# Reading a minibinder's interface with an ASCH domain protein

The target is an ASCH domain-containing protein from Photobacterium damselae.

Target sequence: MIPLYNYIVAIKGHSSEQRIASTDIEKYVVNDDGILVERLTKTVKFEDGVVVQLEEEFEQVHYQEEGICPECWISYEVLFSPESINISPNKKHFINRCQESFWLKINKAQSA

The site spans helices, strands and loops. Its helical part presents Q99, F102, W103, K105 and I106, while loops supply I68, C69 and I95. The strands contribute W73 and K92, and acidic residues include D32, D33, E59 and E71.

Starting minibinder, 90 residues: RNRRGEDVGMMMMYFVNKDGDWVMVIVYKNKNGLWSAKMMDTDANPDDLEKGEDLGLEEKDLKDIKKKVIEAMEKRGYEFAEDFLFRVRR

Predicted structure:
């Protein structure tokens, strides 16, 4: 059993035993009811054969003046894993970067 | 997506006990316009409030609910660690 956390850490550019073999990035803007939303899709293939897809979705306009963590829908999903590799959980999502950042901190501390 | 229920500000609070177990508390405005709080597993989706444990707190001001949450969690053996404000869309 390998935690999805290990793959997410690698995707975020932090130290991980999982090595990235390739990354495919698609970026486009969607008009959602008059609001421009940027969608980013990263499909990451690891050297062990695992494929994880990261999707991010946020409004192009950021609200930095309020001191509030901006909304950013973030989703990680295992698209493929070889039979010898069991990853848990298979999908994880966050509603902003602050939640993602703290989740990473908690999981690092708990896996020590 | 946006503009539907988007003006709902929330606060996420993190607590840890002496055994290193983490929980979070979501502070949100209830349907009466008062700040309330629910305790949740750190793996739960913070906008899925029906899955949380109601702490039975209501306050008009954010500072007051935060103080009461800290006091309630300390009685449960949890120490306040960190918070942040965020918004959710429906």
């Amino acid at each position: 059993m390998i935690p999805l956390y290990n793959y997410i850490v690698a995707i975020k550019g932090h130290s991980s035993e999982q090595r990235i073999a390739s990354t495919d990035i698609e970026k486009y803007v969607v008009n959602d009811d008059g609001i421009l939303v940027e969608r980013l899709t990263k499909t990451v293939k690891f050297e062990d054969g695992v494929v994880v897809q990261l999707e991010e979705e946020f409004e192009q306009v950021h609200y930095q003046e309020e001191g509030i963590c901006p909304e950013c829908w973030i989703s990680y999903e295992v698209l493929f894993s070889p039979e010898s590799i069991n990853i848990s959980p298979n999908k994880k999502h966050f509603i902003n970067r602050c939640q993602e950042s703290f989740w990473l901190k908690i999981n690092k501390a708990q896996s020590a | 997506r946006n503009r539907r229920g988007e003006d709902v500000g929330m606060m996420m609070m993190y607590f840890v006990n002496k055994d290193g177990d983490w929980v979070m508390v979501i502070v949100y405005k209830n349907k009466n316009g008062l700040w309330s709080a629910k305790m949740m597993d750190t793996d739960a989706n913070p906008d899925d409030l029906e899955k949380g444990e109601d702490l039975g707190l209501e306050e008009k001001d954010l500072k007051d609910i935060k103080k009461k949450v800290i006091e309630a969690m300390e009685k449960r053996g949890y120490e306040f660690a960190e918070d942040f404000l965020f918004r959710v869309r429906r």

The binder's fourth strand makes a backbone hydrogen bond with target C69, and side chains from its strands and loops reach across the site. All structures and outcomes here are model predictions, not experimental findings. Each design adds a mutation to the working design, the best so far, and replaces it only by ranking higher.

## D to L at position 43

Q: What happens when this loop aspartate becomes a leucine?

A: Predicted affinity falls. Binder D43 makes a salt bridge and a backbone hydrogen bond with target K92, and a hydrogen bond with target W103. Leucine only grazes these residues, and binder R4 also loses its salt bridge to target D33. The missing polar contacts probably account for the drop.

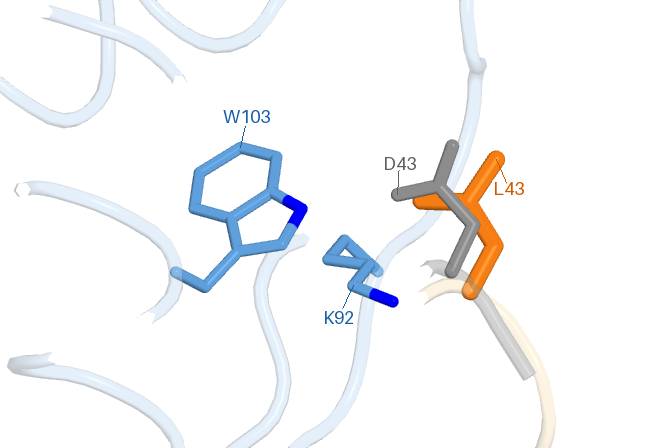
D to L at position 43, with the old side chain in gray, the new one in orange and target K92 and W103 in blue. In every panel, a dashed line is a polar contact in that particular model; a bond that most other predictions lack is treated as absent in the text.

## F to H at position 84

Q: How does a smaller, more polar ring fare on the fourth strand?

A: The design ranks about the same. Binder F84 rests against target C98 and Q99, whereas histidine keeps only C98. Elsewhere, binder D47 meets target I95, while binder R4, Y14 and R89 lose contacts with target D33, I106 and E71, respectively. The contacts alone do not explain the even result.

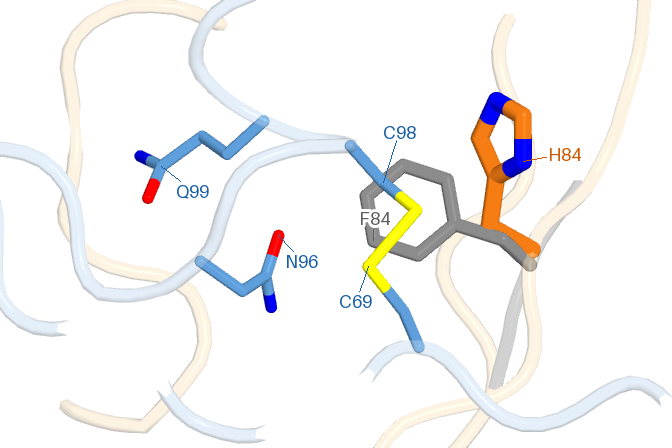
F to H at position 84, beside target C69, N96, C98 and Q99.

## E to Y at position 82

Q: What if an aromatic ring replaces this fourth-strand acid?

A: Predicted binding is essentially unchanged. Tyrosine lies against target F102 as glutamate does, but cannot form the salt bridge to target K105. Binder T42 gains a backbone hydrogen bond to target K92, and binder R4 loses its bridge to target D33. Gains and losses may roughly cancel.

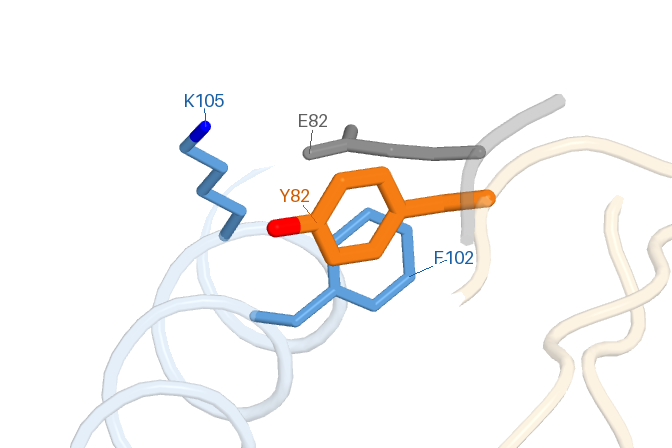
E to Y at position 82, with target F102 and K105.

## D to L at position 47

Q: What does leucine do in place of this loop aspartate?

A: Predicted affinity rises, and L47 enters the working design. The aspartate only skims target W73 and I95, while leucine settles against I95. Binder F84 also gains contact with target C69. A nonpolar side chain probably suits the isoleucine better than a carboxylate, which is costly to take out of water.

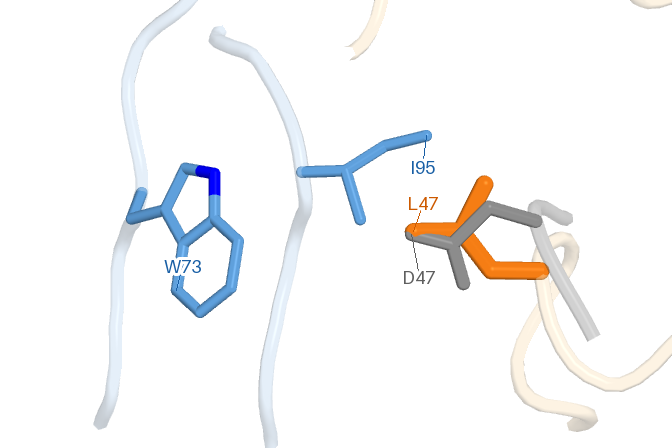
D to L at position 47, near target W73 and I95.

## R to K at position 89

Q: Does it matter which basic residue sits here on the fourth strand?

A: Predicted affinity holds steady, so R89 stays. In the working design, arginine touches target E71 and forms a salt bridge with it; lysine does both with target E59 instead. This acidic area seems to accept either kind of positive charge.

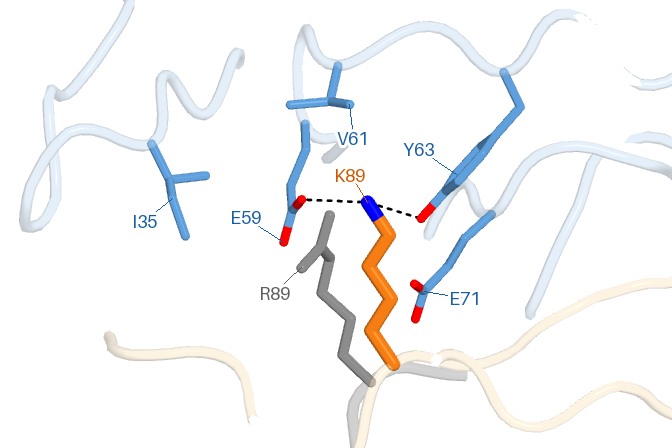
R to K at position 89, among target I35, E59, V61, Y63 and E71.

## D to L at position 7

Q: And if an aspartate on the first strand becomes leucine?

A: This design ranks higher, and L7 is carried forward with L47. The aspartate has no lasting target contact, and leucine merely brushes target E71. Side-chain contact with target C69 passes from binder F84 to F86. These contacts explain little, though removing a negative charge near an acidic surface may help.

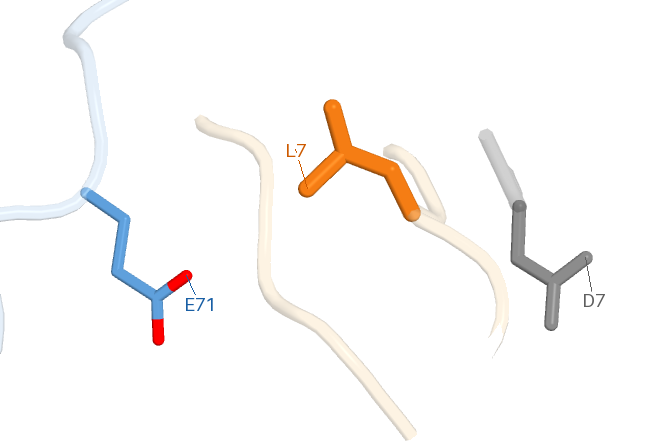
D to L at position 7, near target E71, with the old binder laid onto the new pose.

## Y to W at position 14

Q: What comes of enlarging this first-strand aromatic?

A: Little changes in predicted binding. Binder Y14 lies against target F102 and I106, while tryptophan keeps only F102. Binder T42 picks up contact with target I106, which may compensate.

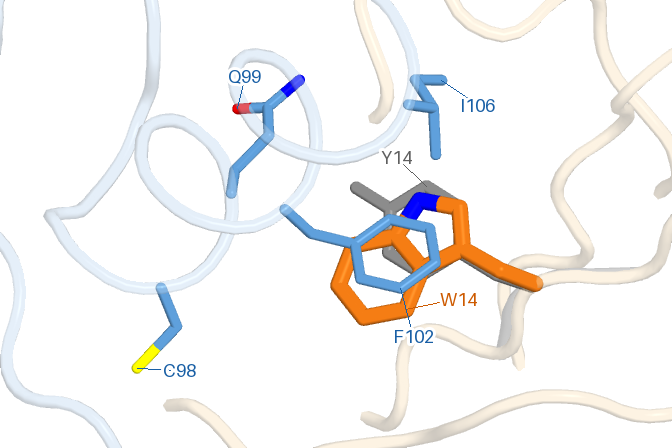
Y to W at position 14, with target C98, Q99, F102 and I106.

## A to H at position 44

Q: Suppose a small loop alanine becomes histidine: what follows?

A: The ranking is much the same. Both side chains make only glancing contact with target Q99, so the added ring apparently finds little to hold. Binder P46 gains contact with that glutamine, without evident benefit.

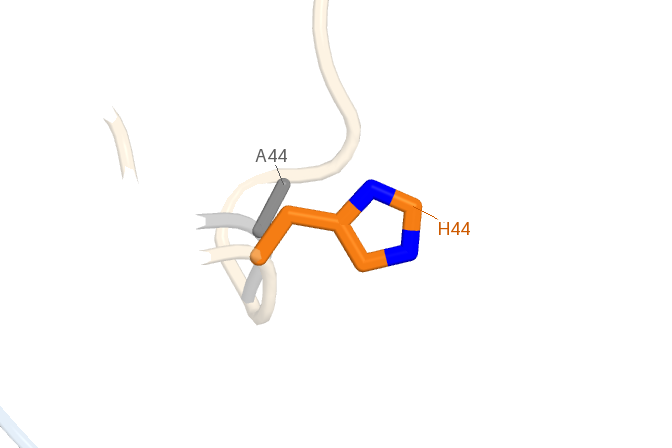
A to H at position 44, with no target residue close enough to be drawn.

## M to T at position 12

Q: How does the first strand take a shorter, branched side chain?

A: Predicted affinity stays level. Binder M12 reaches target Q99, whereas threonine makes no consistent contact. Binder E82 loses its bridge to target K105, and binder F84 trades target N96 and Q99 for C69. Possible compensation comes from binder P46 meeting target Q99 and a backbone hydrogen bond between binder D43 and target K92.

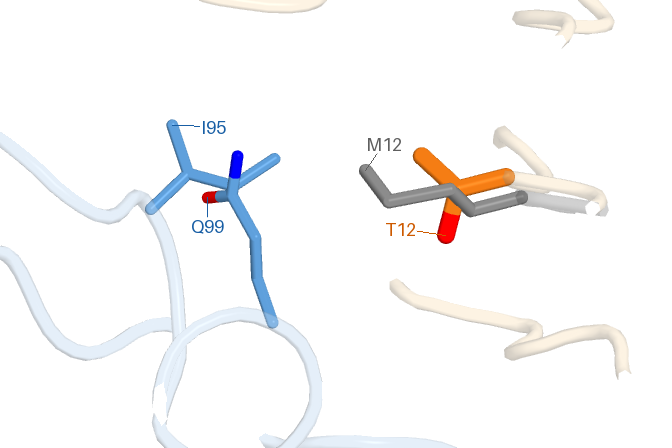
M to T at position 12, beside target I95 and Q99.

## E to T at position 82

Q: What does a small, neutral residue do in place of this glutamate?

A: It leaves predicted binding about where it is. Threonine retains contact with target F102 but gives up the bridge to K105. Binder L7 meets target Y63, and binder R3 approaches the like charge of target R39. Together with the tyrosine design, this suggests that the salt bridge is dispensable.

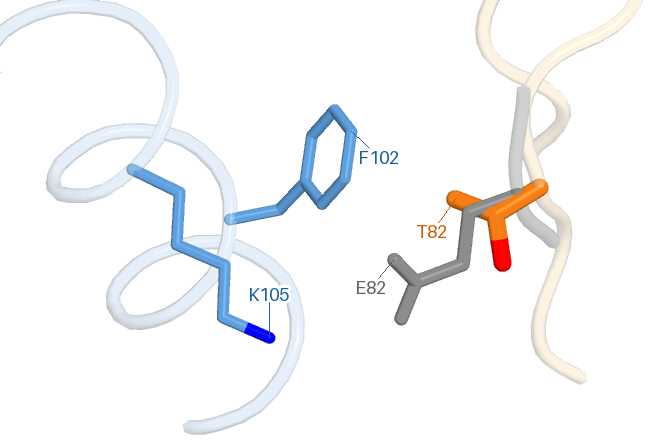
E to T at position 82, with target F102 and K105.

## D to Y at position 43

Q: How does tyrosine compare with aspartate in this loop?

A: The two rank about equally, and D43 remains. The salt bridge to target K92 and hydrogen bond to W103 give way to packing against target P89 and W103, a backbone hydrogen bond to K92 and a hydrogen bond to N107. Binder N45 and P46 also meet target H93 and Q99, respectively. Unlike leucine, tyrosine seems to replace what it removes.

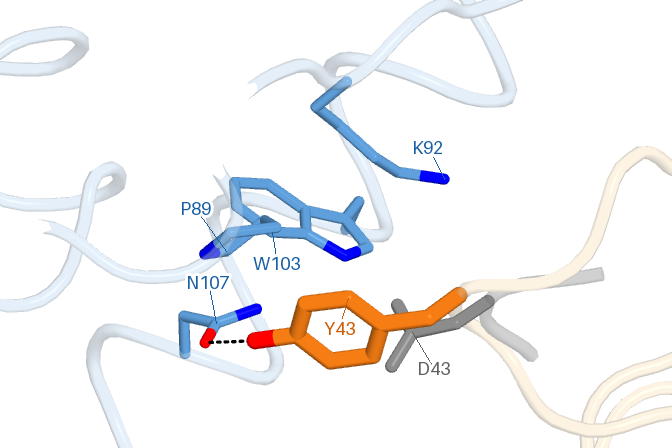
D to Y at position 43, among target P89, K92, W103 and N107.

## F to W at position 84

Q: What is the effect of a larger ring at this strand position?

A: The mutation is expected to reduce affinity. Phenylalanine touches target N96, C98 and Q99; tryptophan exchanges N96 for F102. Binder L7 and R87 also gain contact with target Y63, and binder M12 with target I95, so the contacts offer no clear cause. Since the smaller histidine is tolerated, bulk may be the difficulty.

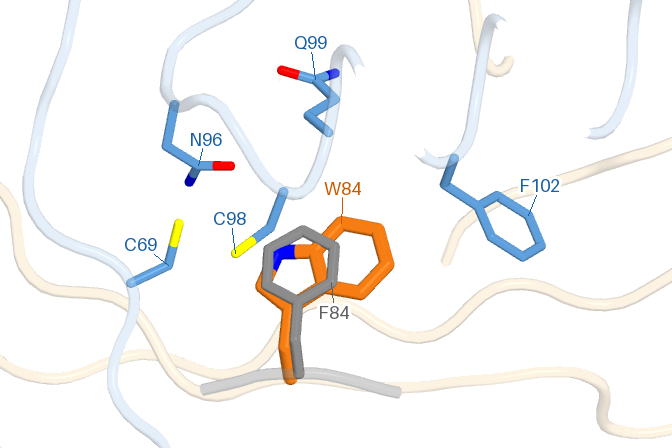
F to W at position 84, with target C69, N96, C98, Q99 and F102.

## R to Y at position 4

Q: What if tyrosine replaces this arginine in the binder's N-terminal loop?

A: Predicted binding is weaker. Binder R4 lies against target D33 and forms a salt bridge with it, while tyrosine scarcely reaches target D32 or D33. A neutral ring is probably a poor partner for these neighbouring acids.

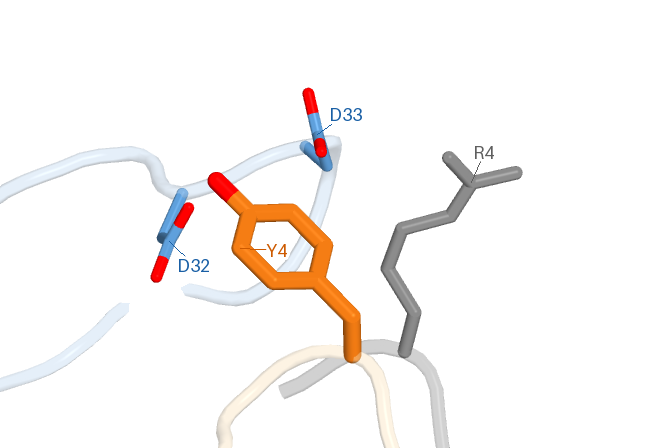
R to Y at position 4, near target D32 and D33.

## G to L at position 9

Q: What happens when a first-strand glycine acquires a side chain?

A: Predicted binding is stronger, and L9 joins L7 and L47 in the working design. Glycine makes no stable target contact, but leucine sits against target I68, while binder R87 loses its contact with that residue. Leucine plausibly gives the isoleucine a better hydrophobic partner, and it may also steady the strand, where glycine is generally unfavorable.

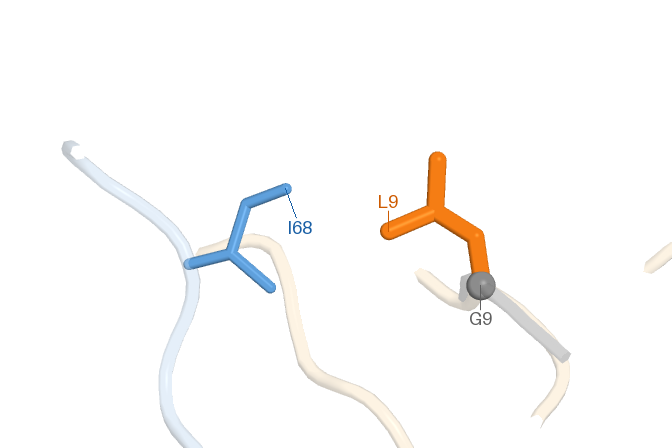
G to L at position 9, beside target I68.

## N to Y at position 45

Q: How does an aromatic ring fare in place of this loop asparagine?

A: Predicted affinity hardly moves. Asparagine has no persistent contact in the working design, whereas tyrosine reaches target W73. Binder R3 and L7 lose packing against target D32 and Y63, respectively, perhaps offsetting the gain.

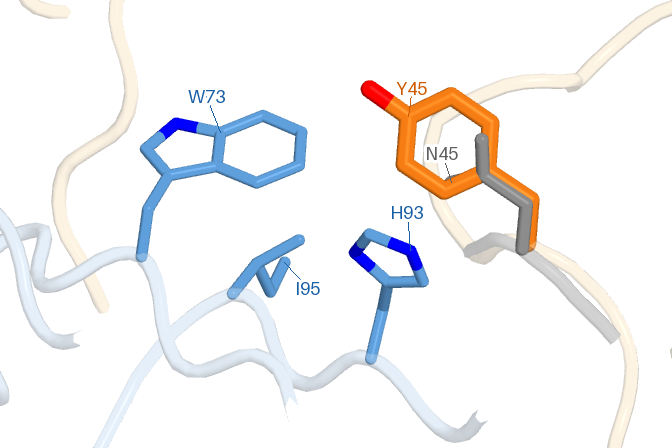
N to Y at position 45, with target W73, H93 and I95.

## L to I at position 85

Q: Does side-chain branching matter at this point on the fourth strand?

A: The design ranks about level with the working design. Both residues touch target I68 and make the backbone hydrogen bond with C69, which needs no particular side chain. Binder L7 and V88 lose contact with target Y63 and E71, respectively, at no apparent cost.

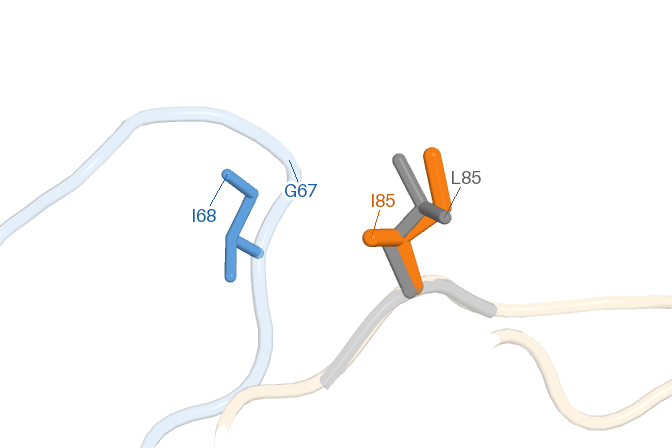
L to I at position 85, next to target G67 and I68.

## F to H at position 84, with L7, L9 and L47

Q: What does histidine do here in the current working design?

A: Once again, predicted binding is similar. Phenylalanine contacts target N96, C98 and Q99, while histidine contacts C69 and C98. The same outcome in both backgrounds suggests that either single ring can serve, and binder F84 is retained.

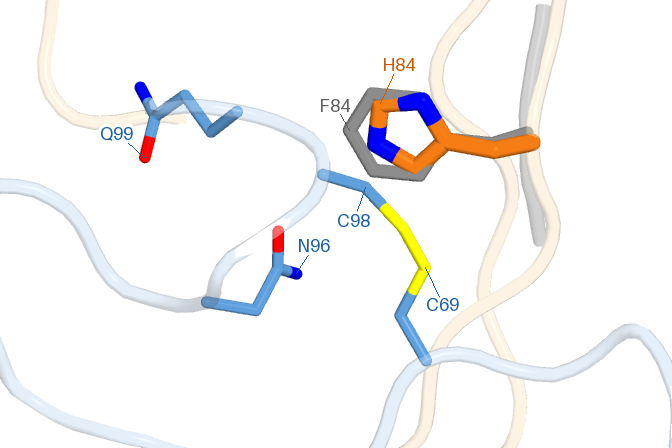
F to H at position 84, among target C69, N96, C98 and Q99.

## F to L at position 86

Q: What if this fourth-strand residue stays hydrophobic but is no longer aromatic?

A: The design ranks lower. Both side chains touch target C69 and I95. Nearby, binder F84 trades target N96 for C69, and binder R87 regains target I68. The contacts do not account for the drop, but the broad ring may fill this space better than leucine.

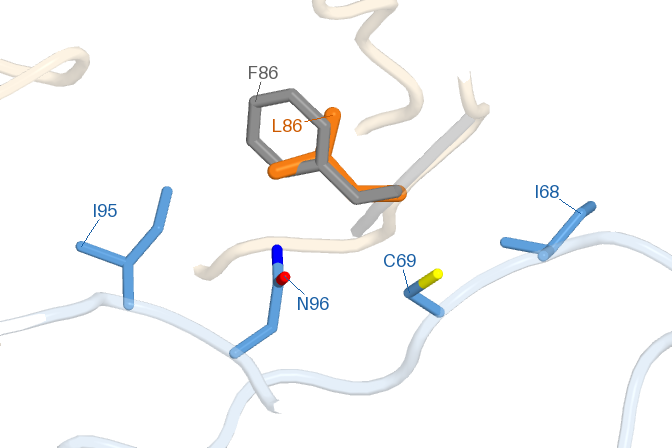
F to L at position 86, with target I68, C69, I95 and N96.

## W to Y at position 22

Q: How does a smaller aromatic perform on the second strand?

A: No appreciable change in affinity is expected, so W22 stays. Tyrosine and tryptophan both rest against target F102 and I106, suggesting that a single ring covers enough of this helical patch.

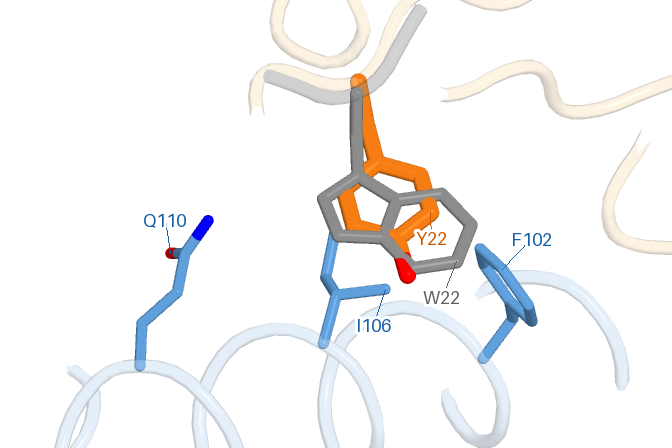
W to Y at position 22, beside target F102, I106 and Q110.

## The final design and what the target wants

The best design overall carries D to L at position 7, G to L at position 9 and D to L at position 47. It ranks far higher than the start, and its interface is predicted with confidence.

Final sequence: RNRRGELVLMMMMYFVNKDGDWVMVIVYKNKNGLWSAKMMDTDANPLDLEKGEDLGLEEKDLKDIKKKVIEAMEKRGYEFAEDFLFRVRR

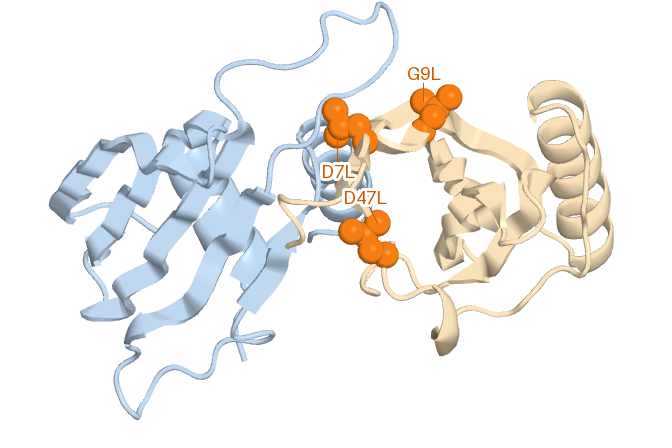
The final complex, with the target in pale blue, the binder in pale orange and side chains that differ from the start as orange spheres.

The predictions favor hydrophobic cover for target I68 and I95, supplied by binder L9, L47 and F86 together with leucine or isoleucine at position 85. Binder positions 85 and 87 also hydrogen-bond through their backbones to target C69. At binder position 7, near target Y63 and E71, leucine is preferred to aspartate. Aromatics at binder positions 14 and 22 cover target F102 and I106, with some freedom in ring size.

Facing the target's acids, the predictions favor arginine at binder position 4 and accept arginine or lysine at 89. Binder position 43 takes aspartate or tyrosine, both able to form hydrogen bonds, while positions 12, 44, 45 and 82 tolerate the alternatives tried. The mutations to avoid, because predicted affinity falls, are those that put leucine at 43 or 86, tryptophan at 84 or tyrosine at 4.